The starting design was a 115-residue nanobody (VHH) with no reliably predicted position on its target, a putative exodeoxyribonuclease 8 PDDEXK-like domain-containing protein. All structures and effects on binding described here are a prediction model's estimates, presumably sensible but never measured.

Target sequence, possibly a single domain of the protein: MTRTQFLLTQENYHSTEANREYFSVSQFKDFNECQAKAVAKINGGFEESYGNALLVGSYTHAAFESETAFAELVEENAELIFKKRGGKYAEFEQADLMIEALKNDKFAMFAMEGEKEIILTAEMFGVPWKAKIDSINHQRNTFTDLKTTRSLSQRLWSDKYQKYVSFVEAWDYVLQMAVYREIIHQNTGFYYSPYIVAVTKEDPPDKAVLHFDDSRYQFELDFVEHLIEQFKALKAGDAEPSRCEKCAYCRGTKQLKDTIEIGELV

Starting nanobody: QLQLVESGGGLVQAGGSMRLSCAASRNIIGYAMGWHRQAPGKQRELVAKIGRQITYSADSVKGRFTISRDNTKNTVYLQMNSLKVEDTAVYYCAAREYRSEKDYWGQGTQVTVSS

Computed backbone of the complex, before any changes:
């Protein structure tokens, strides 16, 4: 039996319907972190609070999308960006420094050349996936994702890799790039080369253009393949989601049933 | 083997329009398709390409040239509008098989734009 697939647009990409019809890298990460939270988000029963972090991210990306997109974002969110007394809140002043650092770097701007905010879909491992690509360059067969981070030299423990890793591995950006690369391949017939343009929240900002050894992608795709059938079942309501007991959703829905002795808090 | 045959080229005056066609010998749904061109003394360059969900036109022709495909007719088109003398070239149809990543090329069709 064939089913007409929900058509993605810029307007509906983040809608509840789109998130029910498609997997995304962020949704996959949610499932891997806490199944109960992921299911609740898909069903519209939970929305994470990020403070201004999501807006700061959108602000920074809009600066590299177009002058019009940036101006519209600033106008629509002026109350969250500008203080009543004048000037911007510190998060947005820092974003301006990061934007300036990248715009004044010819190599960073070269890496970001391409078509902006491109929506693609593909079938992977028996389920439909969506991706929104920051910049895709069909002349060079490359794609680039803009990331902000605290520093380039972070060392972070990863249970997935069982060692200390960079922020790129720790936040599953390698997984993101592997999935996006496959989606692009299914749409073009070419494996495009992925890059991350990274800029830091330091004063002054640091920056880098990051590439990936080709040997990294298969591990990430195998990792996705290993878990996706389970997550598909959870998304369909065919399995009971587990609770991580640590995230905001789990804390907010917790029902106490027993006492615990204070020594268990350590 | 996939075979590609271009047609629709010829002589056209600057400012005019022309539509190129590329007939494939078999179903093209498993292929990304494209048009390239080579002017005298120049390297072959990508003009436009079309995949499952993407279309792309090179900056030199953006807004003037449109690639499309009709999978039921196994045909790819290049609609060329507002033609310039600089568009004079041999135009080649190309295909890339998604699974094998193998490339196929047509023999080309001449487009000549006169002033």

Residues are numbered sequentially along each chain, not by an antibody convention. Each variant was made from, and compared with, the working design, meaning the best one up to that point.

E101H, in the binder's CDR3, was computed to be unfavorable. It exchanged an acidic side chain for a largely neutral ring. Neither version had a dependable placement on the target, so contacts could not explain the difference.

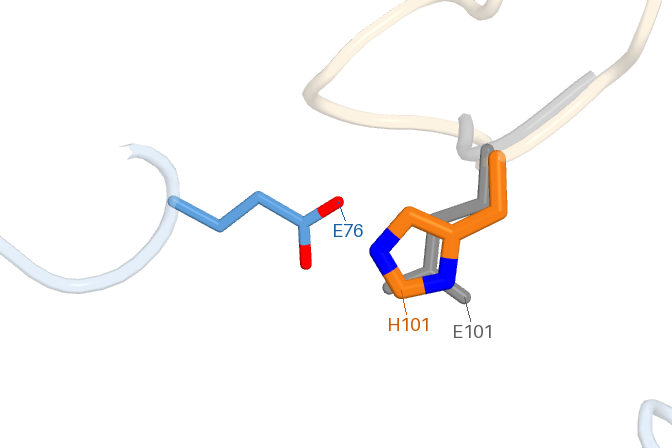
E101H near target E76, with the earlier binder laid onto the variant's pose; close-ups show the old side chain in gray, the new one in orange and target residues in blue. Dashes in these pictures mark polar contacts in a single prediction; the text goes by what most predictions agree on, which may be fewer bonds.

Y56H/R96M was also computed to be unfavorable. It put a smaller polar ring in CDR2 and removed a positive charge from CDR3. The binder's position stayed uncertain, and the two effects could not be separated.

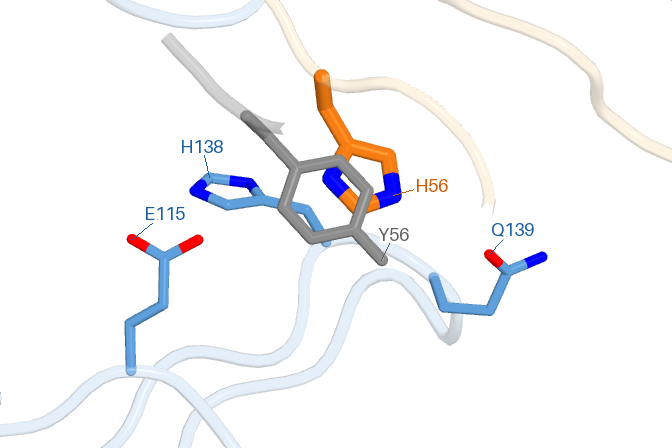
Y56H with target E115, H138 and Q139.

For R52G, in CDR2, the computed effect was unfavorable. Glycine removes a long, charged side chain and loosens the backbone, but without a settled complex before or after, the cause remained open.

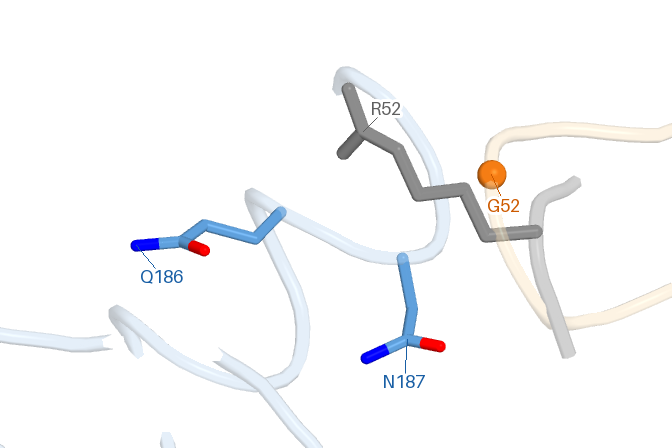
R52G with target Q186 and N187.

Y56F, in CDR2, was computed to be strongly favorable, and this variant became the working design. The nanobody now took a well-defined position, with F56 resting against target H138 and Q139. Phenylalanine is tyrosine without its hydroxyl, so that group may have crowded the site or been costly to withdraw from water. The rest of the modelled interface centered on target H185 to Y191, a helix end and the loop after it, engaged by CDR2 and CDR3.

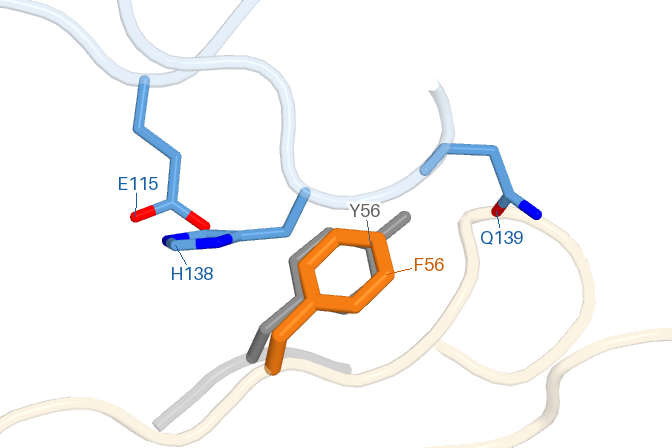
Y56F with target E115, H138 and Q139.

The pair G30N/E101D was computed to be strongly unfavorable. In the working design, binder G30 in CDR1 had no consistent target contact, whereas E101 hydrogen-bonded to target H185 and lay against both it and Y191. The variant lost its defined placement. Aspartate keeps the charge but is one carbon shorter and may have fallen short of the histidine, although replacing the glycine could also have disturbed CDR1.

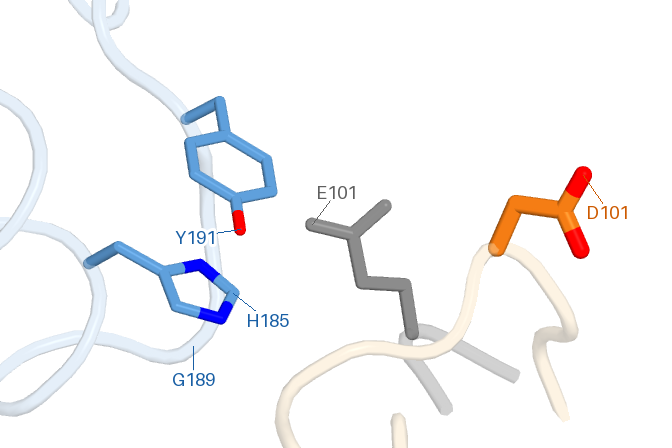
E101D with target H185, G189 and Y191.

R52H had a large unfavorable effect in the computation. Binder R52 had hydrogen-bonded to the backbone of target Q186, and it had both leaned on target N187 and formed a backbone-to-backbone hydrogen bond with it. With histidine, the complex was no longer reliably predicted. The short ring probably could not reproduce arginine's reach to the end of the target helix, where exposed carbonyls generally welcome a positive hydrogen-bond donor.

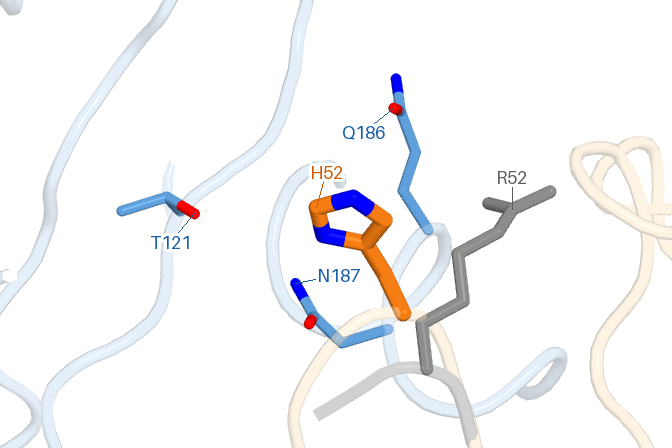
R52H with target T121, Q186 and N187.

Q53D/F56Y was computed to be highly unfavorable. Binder Q53, in CDR2, had nestled against target T121 and N187, hydrogen-bonding to both and to the backbone of T121. Aspartate is shorter and lacks glutamine's side-chain donor, so it might suit this network poorly. However, the variant also restored the starting tyrosine at position 56, which alone could account for its uncertain placement.

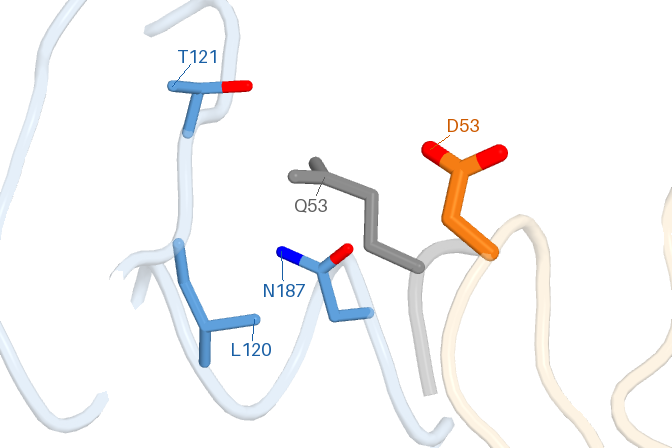
Q53D with target L120, T121 and N187, the variant laid onto the working design's pose.

With F56Q/Y98Q, the computed outcome was strongly unfavorable. Two binder rings were removed: F56 from beside target H138 and Q139, and Y98, in CDR3, from across target Q186, T188 and G189. No dependable arrangement remained. Flexible, polar glutamines plausibly made poor substitutes for broad aromatic surfaces, though neither edit was tested alone.

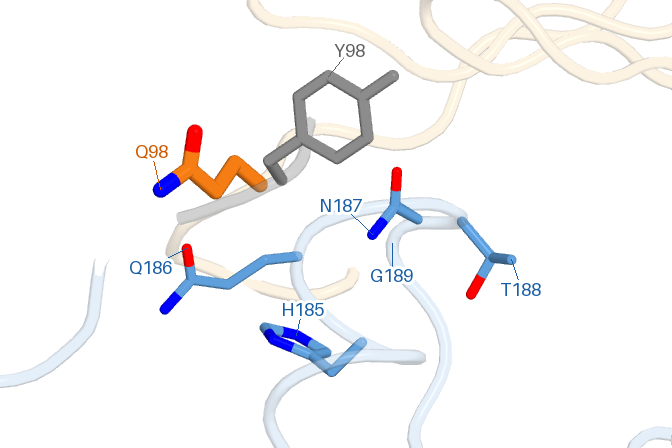
Y98Q with target H185 through G189, the variant laid onto the working design's pose.

E101L was computed to be very unfavorable. Leucine offers a nonpolar surface but cannot make glutamate's hydrogen bond to target H185, and the binder's position became indeterminate. This single edit suggested that bulk beside target H185 and Y191 was not enough without the carboxylate.

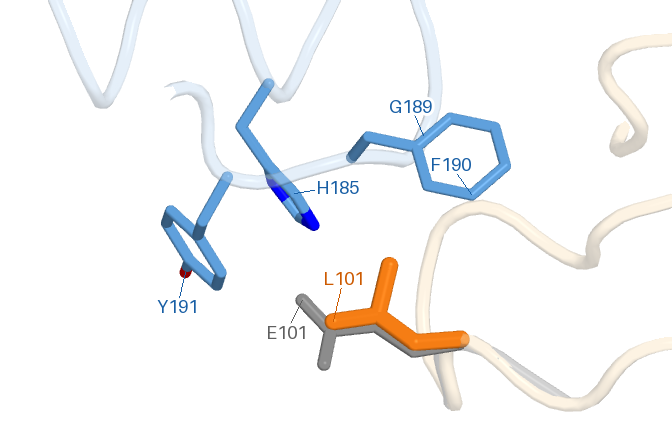
E101L with target H185, G189, F190 and Y191, the variant laid onto the working design's pose.

Together, A32L/Y98L were computed to be strongly unfavorable. Binder A32, in CDR1, had only grazed target T188, which binder Y98 also covered. The variant had no clear docking position. Leucine may have been too large at the first site, a poor replacement for a flat ring at the second, or both.

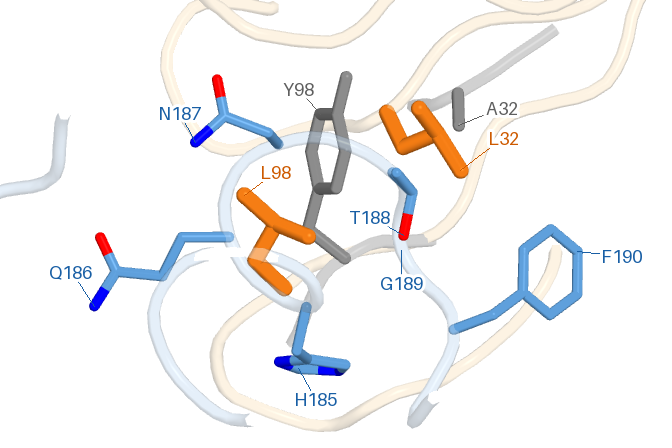
A32L and Y98L with target H185 through F190.

A58L/E101I gave a strongly unfavorable computed result. Binder A58, in CDR2, had made marginal contact with target Q139, and after the edits the nanobody could not be placed reliably. Like leucine, isoleucine at position 101 cannot hydrogen-bond to target H185 through its side chain. That loss may have sufficed, leaving the effect of A58L unknown.

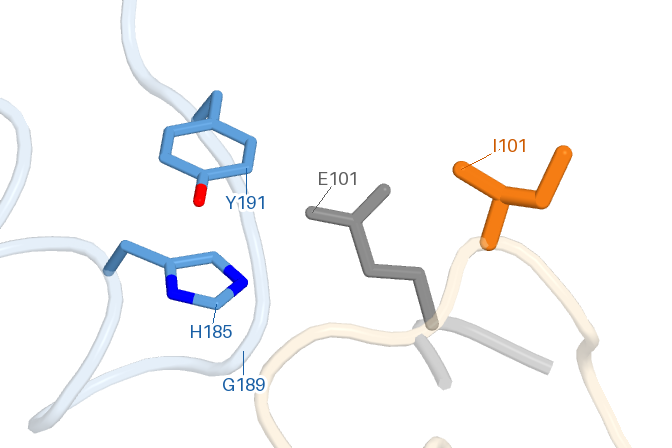
E101I with target H185, G189 and Y191, the variant laid onto the working design's pose.

R96V was computed to be highly unfavorable. Binder R96 had stretched along target G189 and F190 and hydrogen-bonded to the backbone of G189. With valine, the defined interface disappeared, presumably because a short, nonpolar side chain could neither span that distance nor donate the bond.

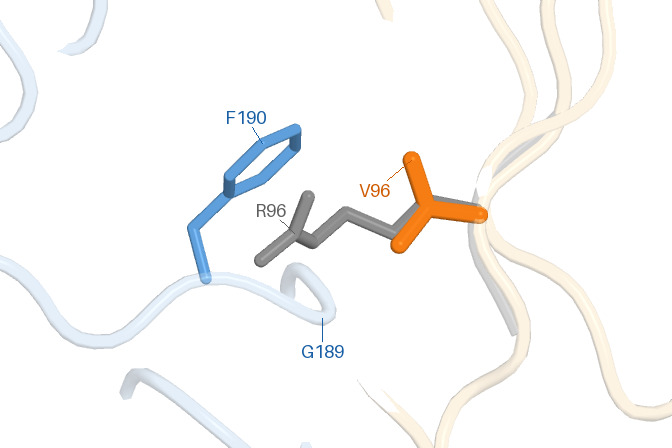
R96V with target G189 and F190, the variant laid onto the working design's pose.

The pair G30D/T55I was computed to be favorable, and both edits joined Y56F in the working design. Binder position 30 lacked a persistent target contact both before and after. In CDR2, T55 had likewise had none, while I55 just brushed target E115. So small a contact did not explain the gain, and neither edit could be credited separately.

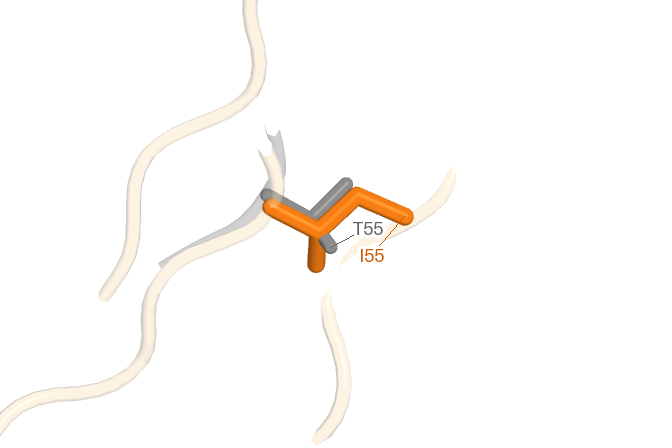
T55I, with no target residue near enough to be drawn.

For A32Q, the computed effect was strongly unfavorable. Alanine's light contact with target T188 gave way to a complex with no settled geometry. Both glutamine here and leucine in the earlier pair enlarged this side chain, which suggested limited room, whether against the target or within the nanobody itself.

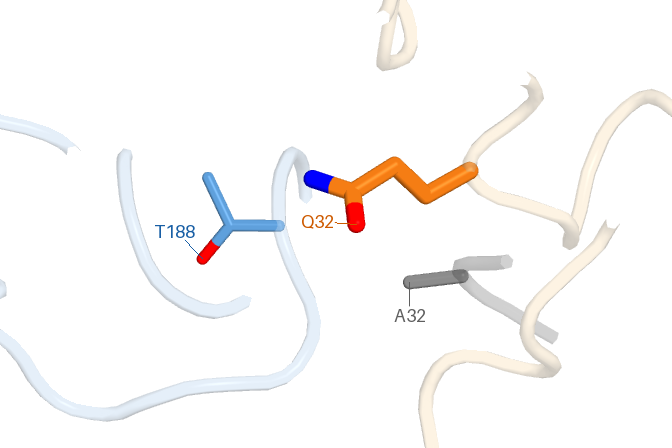
A32Q with target T188.

R96I was computed to be very unfavorable. Arginine's contacts with target G189 and F190 were again forfeited, and the placement became unreliable. Isoleucine's extra carbon over valine brought no rescue, consistent with a need for length and a hydrogen-bond donor at the tip.

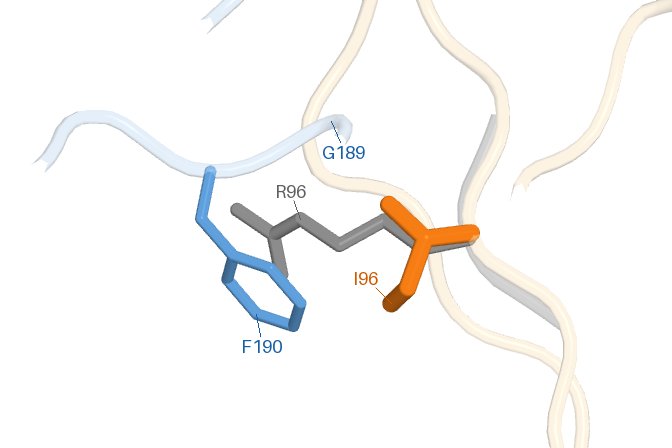
R96I with target G189 and F190.

I54V, in CDR2, was computed to be favorable and was carried into the working design. Valine, one carbon smaller, sat against target H138 and T188 just as isoleucine had, while binder Y98 lost a contact with target N187. The smaller branched side chain may have fitted more comfortably, but the contacts alone did not account for the improvement.

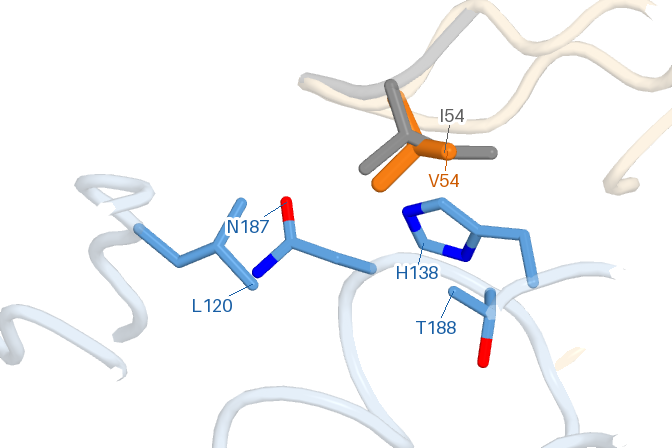
I54V with target L120, H138, N187 and T188.

G51A, also in CDR2, was computed to be unfavorable. Glycine had skimmed target N187, and alanine lightly touched T188 as well. Meanwhile, binder V54 lost its contact with target T188, and binder Y98 its contact with target Q186. The added methyl group seemed to nudge more useful side chains away from their partners.

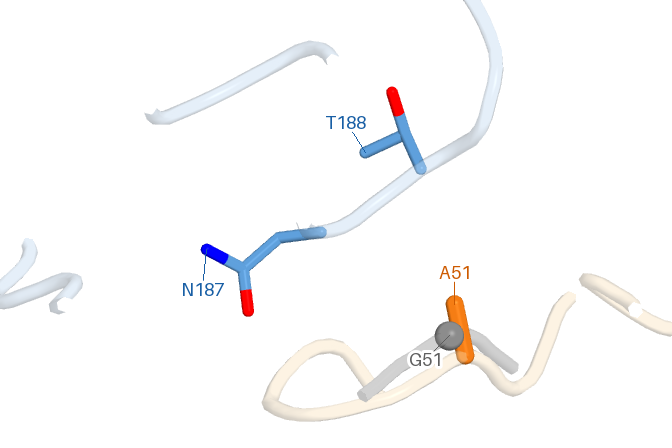
G51A with target N187 and T188.

The best design overall carried G30D/I54V/T55I/Y56F. Relative to the start, this combination was computed to be strongly favorable, and its interface was predicted with confidence.

Final nanobody: QLQLVESGGGLVQAGGSMRLSCAASRNIIDYAMGWHRQAPGKQRELVAKIGRQVIFSADSVKGRFTISRDNTKNTVYLQMNSLKVEDTAVYYCAAREYRSEKDYWGQGTQVTVSS

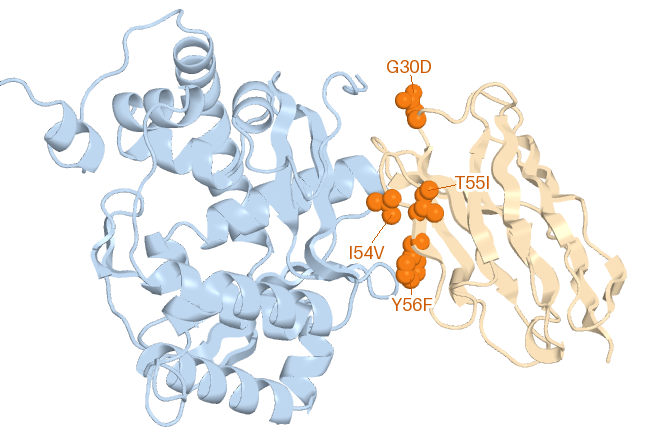
The whole final complex, with the target in pale blue, the binder in pale orange and the side chains that differ from the start as orange spheres.

Overall, the predictions favored a binder that used CDR2 and CDR3 to cover target H185 to Y192, together with T121 and the stretch from H138 to N141. Long polar side chains supplied hydrogen bonds, often to the target's backbone. In CDR2, binder K49 bonded to the backbone of target H138 and to N141 and Y192, although it was never varied. Binder R52 engaged target Q186 and N187, and binder Q53 bridged target T121 and N187. In CDR3, binder R96 reached the backbone of target G189, and binder E101 bonded to target H185 while resting on Y191.

For close packing, the predictions favored phenylalanine over tyrosine at binder position 56 and valine over isoleucine at 54. An aromatic ring at 98 also appeared useful, and D30 with I55 helped, but the evidence for these came only from paired edits. The changes to avoid were shorter or nonpolar replacements for binder R52, R96 and E101, polar groups at position 56, and added bulk at G51 or A32.